# A nanobody against a Halogeometricum periplasmic copper-binding protein

Target, the periplasmic copper-binding protein (possibly one domain of it): MASRRVPDDGRITEPGEYVLTGDRGIRGASPPSDAMIRIVSDGVTLDGRGHAVVGNGISDTTAIAADGESVLSDVVVENVAVEAWEVGLSLQSVDRATIRGVEATGNSYGLLLEGVAAPRLTNCAIRENLVGVSVDAASPPASAFDPRRDNDVSNNRLADVHREDDC

Starting nanobody, numbered sequentially like the target: QVQLQESGGGLVQAGGSLRLSCAASGSILRIVIMGWYRQAPGKQRELVAVIGEERTDYADSVKGRFTISRDNAKNTVYLQMDSLRPEDTAVYYCNADARVSGLRFYWGQGTQVTVSS

Structure prediction before any mutation:
């Protein structure tokens, strides 16, 4: 196996396949001002192996973030649950993001997509968040990208999909 | 840059009513969500009521007693709290998710609501 363990500080700075070997979460501490796991490199696959990243439901917290100094390309997040965060999974300025087998529940935003090009979402369950999926104006329009295609985006309290361009 | 100003908290007897207000000010392109959360001593902060552009939602414990509303012209959210109970005693926090350039999350400093029996 050529996969690596997600570092203890949660920062993924080099290309490669990374795995969770157990659940991660805030263990009674104040919420972090950053993400529990942050991807800052191209060519990263994060395979949660069915594990969960669990927050405490408090503000300005993110389970998994992908954003860097420049556009990141070829980022995969798969087989992971993100629960009880302000943002479950945040992608900012990512090209060719693949999100599959992700479960996002009990967050304010299940997925937050900002400036994402060519995203692919499959086999995700995004339920019981305030907003299931949020898509900004710099990401593909509804005619090119529908998060509900090939995914279960349902029972979110305020909206299943919220788009910046929907006035 | 964006600030939330809460008002309306105080001391009230059980069965009484209070109305909380929270106004957002600053350079705001669009407010996506506003809401109220509360934190009682020794407990975690919990959602009370939240209002998006088209829908609202409430914690089960306040349904039928509390009503959230918003005035988009004033960027203000209100929480009408009726039939108050001692277990509603908490610090109530206003929250707003707003576009300034990207989506940003803002919190008020909280207002105390105390319900005496």

All structures and effects described here come from computation, and none has been measured in the laboratory.

## Round 1: F105L

The binder's F105, in CDR3, packs against the target's E86, V87 and Y109. Predicted affinity is about the same with leucine, so the starting design stays the baseline. L105 keeps E86 and reaches target D60 but leaves V87 and Y109, while binder I33 picks up target L130. The gains may offset the losses.

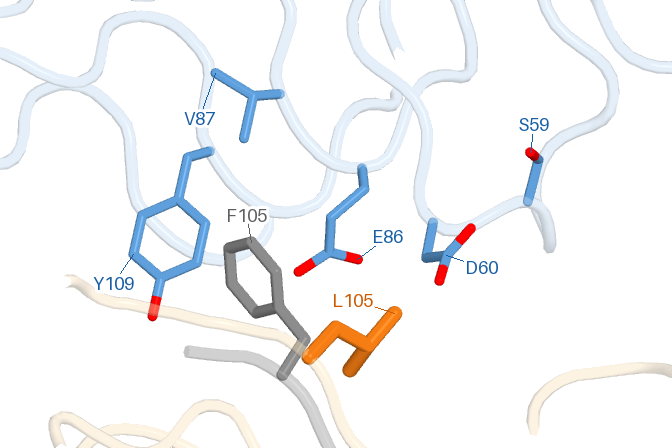
F105L beside target D60, E86, V87 and Y109, with the old side chain gray, the new one orange and target residues blue. Each close-up shows one of several predicted models, with close polar atoms joined by dashes; some don't hold up in repeat predictions, and the text doesn't count them.

## Round 2: S101D

S101, in the binder's CDR3, has no lasting contact with the target. Aspartate is expected to make little difference and is not kept. It finds no partner either, which probably explains why the added charge is tolerated.

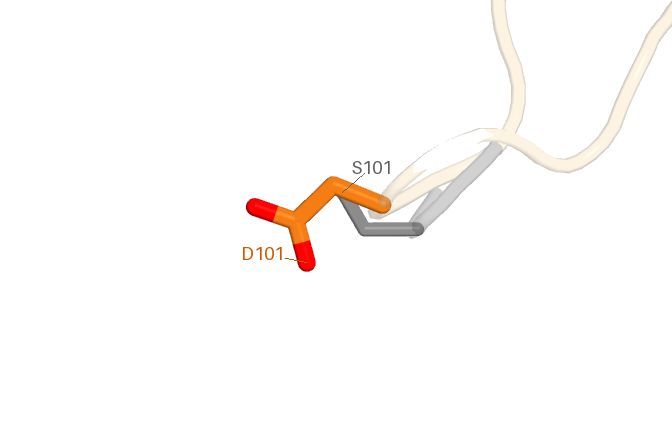
S101D, with no target residue near enough to draw.

## Round 3: L29F

In CDR1, the binder's L29 makes no stable contact. Predicted binding hardly moves with phenylalanine, and the baseline stands. The ring only grazes target E164, and a nonpolar side chain has little to offer a carboxylate.

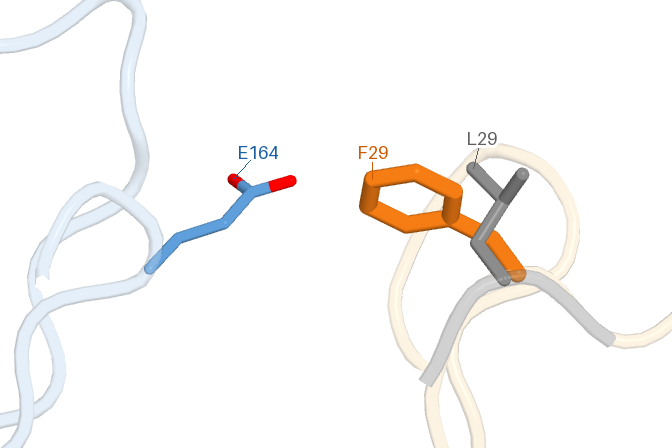
L29F near target E164.

## Round 4: E53Y and R55F

Both binder residues lie in CDR2. E53 hydrogen-bonds to target H162, while R55 bonds to the backbone of target N156 and L158 and rests on L158.

The pair is predicted to bind far more weakly and is dropped. The rings pack on H162 and L158 without replacing the hydrogen bonds, and binder R30 trades its bonds to the target's E164 and D166 backbone for a salt bridge with E164. The lost polar contacts are a plausible cause, though the two substitutions cannot be separated.

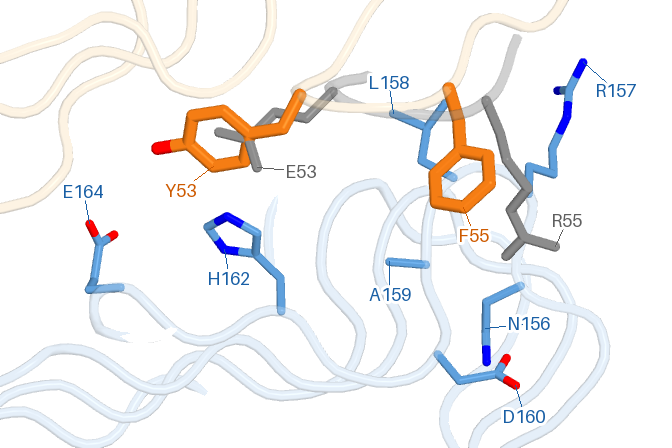
E53Y and R55F among target N156, R157, L158, H162 and E164.

## Round 5: D97S

The binder's D97, in CDR3, packs on target Y109 and hydrogen-bonds to it, with the target's acidic E86 close by.

Serine is expected to help, and this design becomes the baseline. S97 preserves both interactions with Y109 while removing a negative charge beside E86, so relief of repulsion is the likely reason. Binder Y58 also gains a backbone hydrogen bond to target R157, but that bond appears in rounds 1 and 2 without benefit.

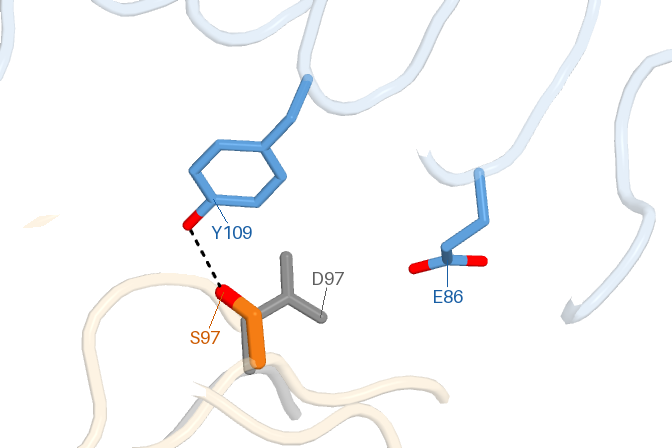
D97S with target E86 and Y109.

## Round 6: I33A and Y58W

In this baseline, the binder's I33 (CDR1) packs on target Y109 and L158, and its Y58 (CDR2) makes the backbone bond to R157.

Predicted affinity is essentially unchanged, and neither substitution is kept. A33 only brushes L158, and W58 only brushes R157. New framework contacts may compensate: binder L47 packs on R157, and binder W107 hydrogen-bonds to target E86.

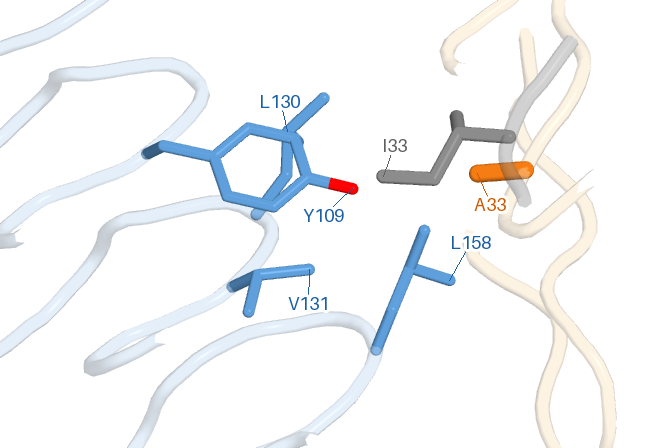
I33A facing target Y109, L130, V131 and L158.

## Round 7: I33V and S97T

The binder's I33 and S97 both lean on target Y109, with I33 also touching L158 and S97 supplying a hydrogen bond.

These substitutions are expected to hurt and are discarded. V33 retains only L158, T97 packs on Y109 without bonding to it, and binder R30 loses its backbone partners. Since alanine is tolerated at 33 in round 6, suspicion falls on threonine, whose extra methyl may misalign the hydroxyl. Neither is tested alone.

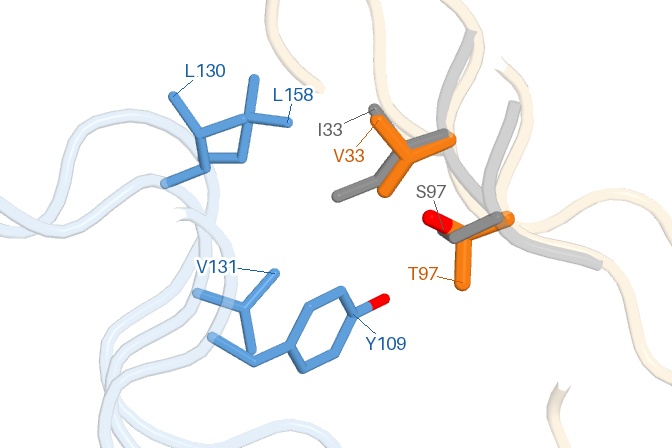
I33V and S97T with target Y109, L130, V131 and L158.

## Round 8: R30P and L103Y

The binder's R30 (CDR1) bonds to the backbone of target E164 and D166. Its L103 (CDR3) packs on target Y109 and L112 and bonds through its own backbone to E114.

Predicted affinity is much lower, so the baseline holds. P30 has no stable contact, and Y103 keeps the packing but loses the E114 bond. Binder V32 and E53 also leave target H162, and binder R99 loses its E114 salt bridge. Proline cannot donate hydrogen bonds and may reshape CDR1, although the bulkier tyrosine could share the blame.

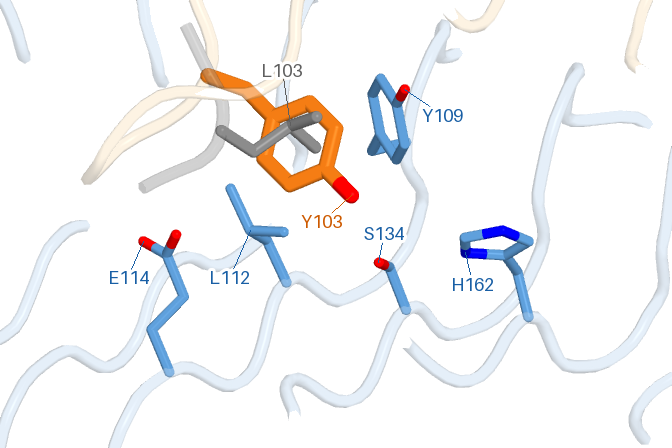
L103Y beside target Y109, L112, E114, S134 and H162.

## Round 9: R55I and L103M

Here the binder's R55 simply packs on target L158, while L103 contacts Y109, L112 and E114.

The variant is predicted to bind more weakly and is set aside. I55 still meets L158, and M103 keeps L112 and E114 but leaves Y109. In CDR1, R30 loses its backbone bonds and V32 leaves H162. Poorer cover of Y109 or a shifted CDR1 could account for the result.

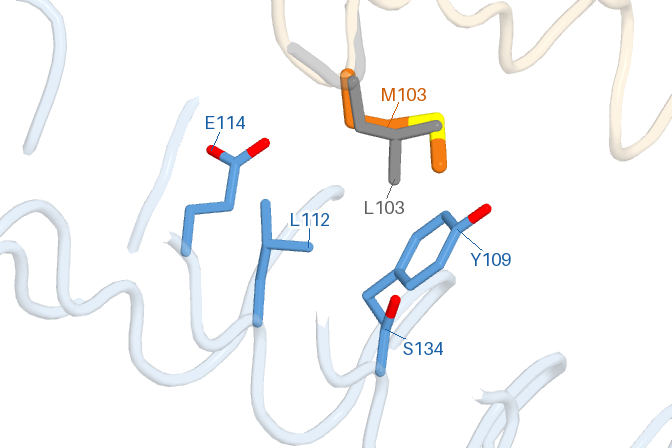
L103M with target Y109, L112, E114 and S134.

## Round 10: V50T and R104E

The binder's V50 (CDR2) sits against target L130 and L158, and its R104 (CDR3) just skims E114.

No real change in affinity is predicted, and the baseline remains. T50 keeps L158 but gives up L130, and E104 has no lasting contact. Threonine's valine-like shape probably makes it tolerable, while position 104 seems too peripheral for a charge reversal to matter.

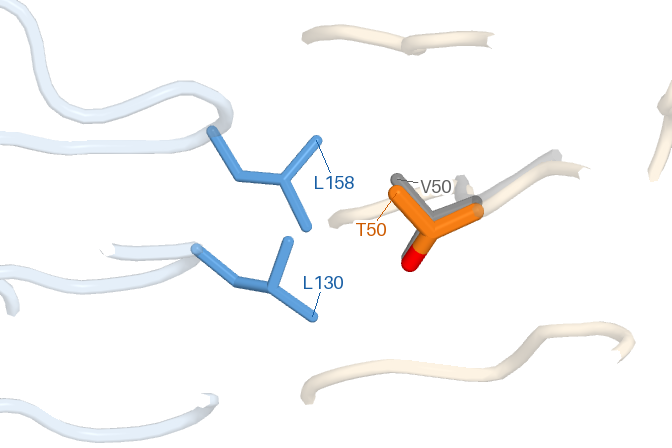
V50T against target L130 and L158.

## Round 11: R55K and F105H

The binder's R55 rests on target L158, and F105 covers E86, V87 and Y109.

Together the substitutions are expected to hurt badly, and neither is carried forward. The local contacts do not explain this: K55 still packs on L158, and H105 keeps its neighbours and adds a hydrogen bond to E86. The cost may lie elsewhere, as binder S97 loses its Y109 bond and R30 its backbone bonds.

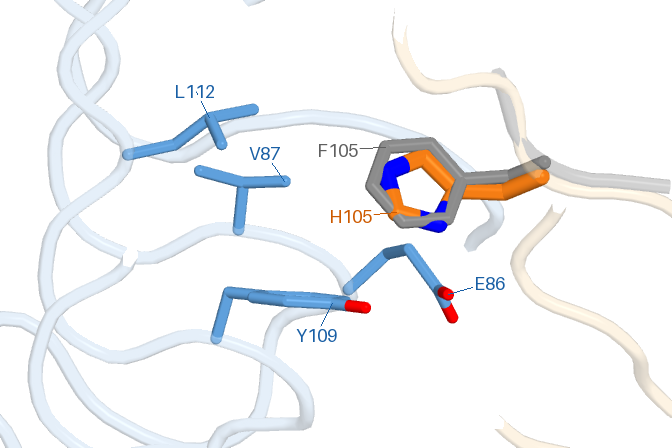
F105H with target E86, V87, Y109 and L112.

## Round 12: A59L and R104Q

The binder's A59 (CDR2) and R104 are only faintly in touch with target R157 and E114, respectively. Predicted affinity stays level, as does the baseline. Neither new side chain holds a contact, which suggests that both positions lie outside the working interface.

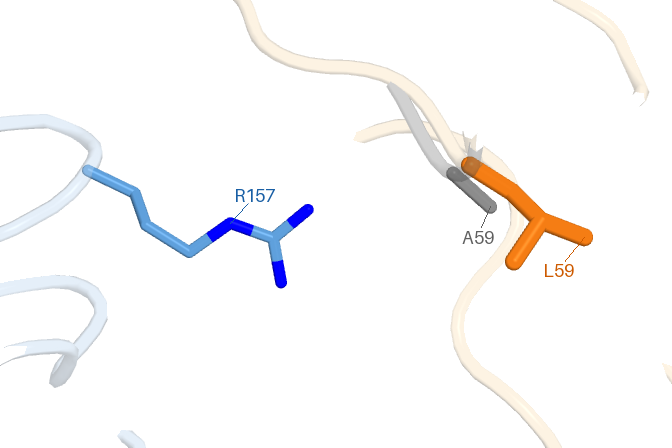
A59L near target R157.

## Round 13: D57Q and F105K

The binder's D57 (CDR2) packs on target R157 and forms a salt bridge with it. F105 lies over E86, V87 and Y109.

Predicted affinity falls sharply, and the pair is rejected. Q57 keeps the packing without the salt bridge. K105 forms a salt bridge with E86 but leaves V87 and Y109. Leucine leaves those same residues at no predicted cost in round 1, so the cause may be a charge in a partly nonpolar site, the change at 57, or both.

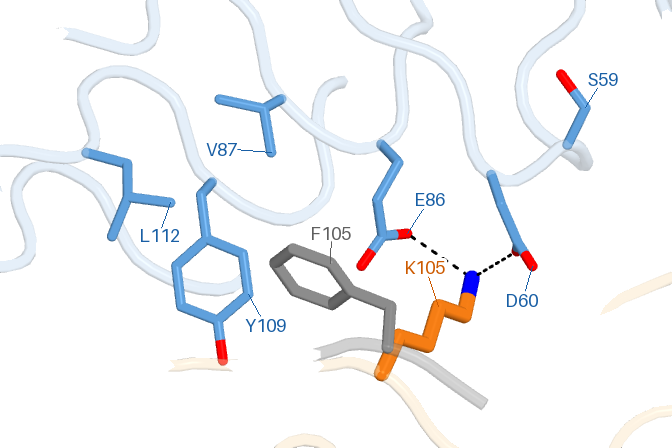
F105K among target D60, E86, V87, Y109 and L112.

## Round 14: V50D

The binder's V50 packs on the target's L130 and L158. With aspartate, the design is predicted to bind much more weakly and is not kept. It cannot be placed on the target with confidence, so its contacts are unknown. Burying a charge against leucines is probably far costlier than placing threonine's neutral hydroxyl there.

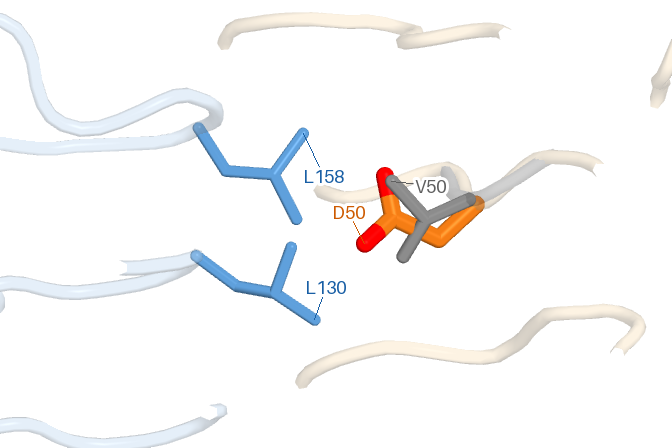
V50D laid onto the baseline's pose, beside target L130 and L158.

## Round 15: D57R

This substitution reverses the charge of the binder's D57, the salt-bridge partner of target R157. It is expected to hurt, and the baseline is retained. R57 packs on R157 and bonds to its backbone, but attraction has presumably given way to repulsion between like charges.

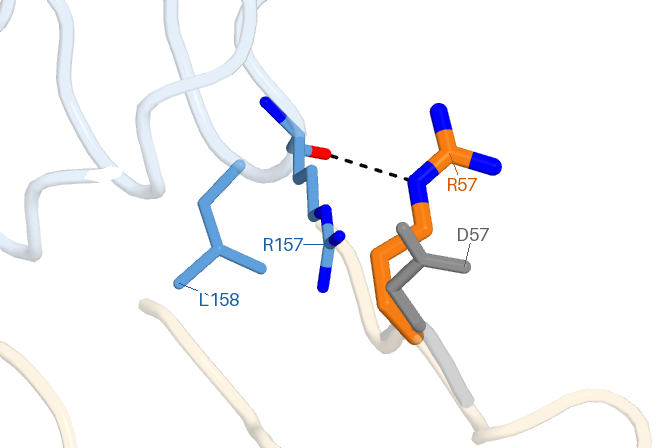
D57R with target R157 and L158.

## Round 16: I33R and R55N

The binder's I33 packs on target Y109 and L158, and R55 also touches L158.

Predicted affinity is far lower, and both substitutions are dropped. R33 forms a salt bridge with E86 and packs on L130 and L158 but leaves Y109, while N55 swaps packing on L158 for a bond to its backbone. The new polar contacts may not repay the cost of crowding a charge into a nonpolar patch or shortening residue 55.

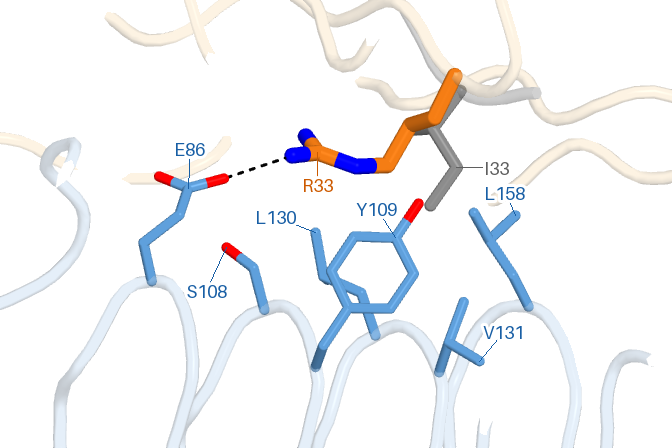
I33R among target E86, Y109, L130, V131 and L158.

## Round 17: L29R and D57Y

The binder's L29 has no stable partner, while D57 packs on and pairs with target R157.

This design is predicted to bind more tightly and becomes the baseline. R29 forms a salt bridge with target E164, and Y57 packs on R157 without one. Binder R30 gains a hydrogen bond to H162, and binder R99 gains one to S134. Arginine plausibly suits E164 better than round 3's phenylalanine, and an aromatic ring can lie favorably against an arginine. Neither substitution can be credited alone.

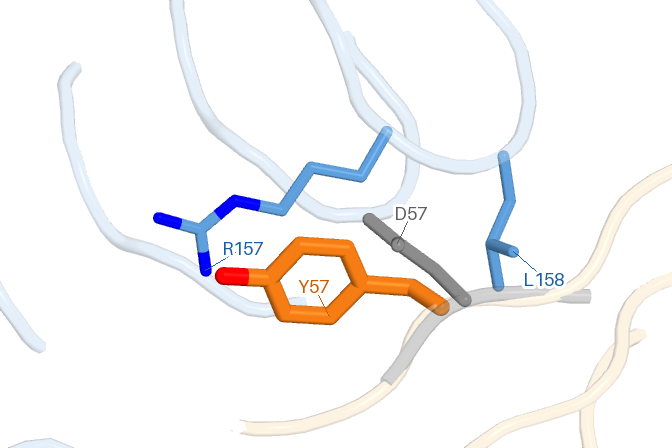
D57Y with target R157 and L158.

## Round 18: G102P

G102, in the binder's CDR3, makes only glancing contact with target E114. Proline is expected to be neutral and is not adopted. P102 is just as marginal, and binder R99 exchanges its E164 salt bridge for a hydrogen bond to H162, perhaps an even trade.

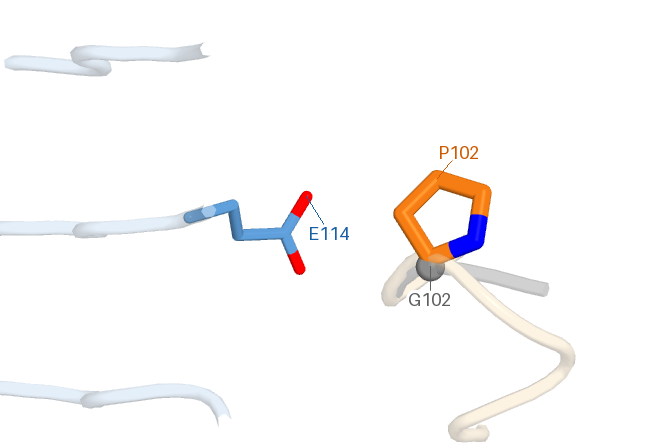
G102P near target E114.

## The final design

The best design carries L29R, D57Y and D97S. Its modelled interface is confident, and it is predicted to bind far more tightly than the starting nanobody.

Final sequence: QVQLQESGGGLVQAGGSLRLSCAASGSIRRIVIMGWYRQAPGKQRELVAVIGEERTYYADSVKGRFTISRDNAKNTVYLQMDSLRPEDTAVYYCNASARVSGLRFYWGQGTQVTVSS

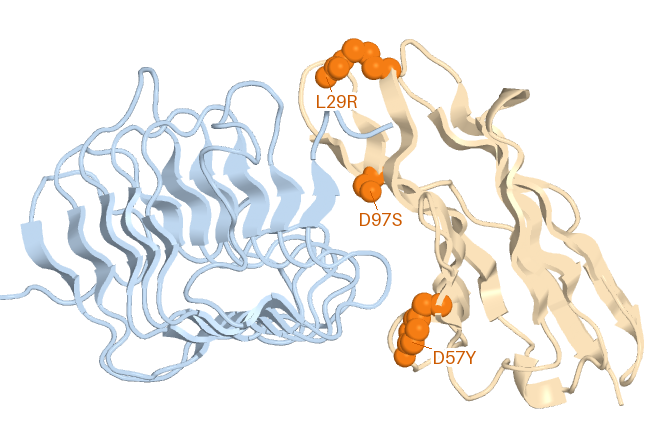
The final complex, with the target pale blue, the binder pale orange and the substituted side chains as orange spheres.

## What the predictions favor

The target offers a largely nonpolar patch at Y109, L112, L130, V131 and L158, covered by binder I33, V50, L103 and F105. The predictions favor uncharged, mostly hydrophobic side chains here, with some freedom in size. Every variant placing a charge at 33, 50 or 105 fares much worse, even when it gains a salt bridge, though only V50D is tested alone. Position 97 favors a small neutral residue that bonds to Y109 without putting negative charge beside E86.

Around target E114 and E164, the predictions favor arginines at binder positions 29, 30 and 99. R30 also holds the target's backbone there, and every variant that loses its bond to the E164 backbone has lower predicted affinity. Nearby, binder V32 and E53 engage H162.

Opposite target R157, binder position 57 accepts aspartate or, alongside R29, tyrosine, while a positive charge is disfavored. R55 is best retained, since all its replacements accompany weaker predicted binding, although always with a second substitution. Binder positions 59, 101, 102 and 104 tolerate the substitutions tried but show no predicted gain.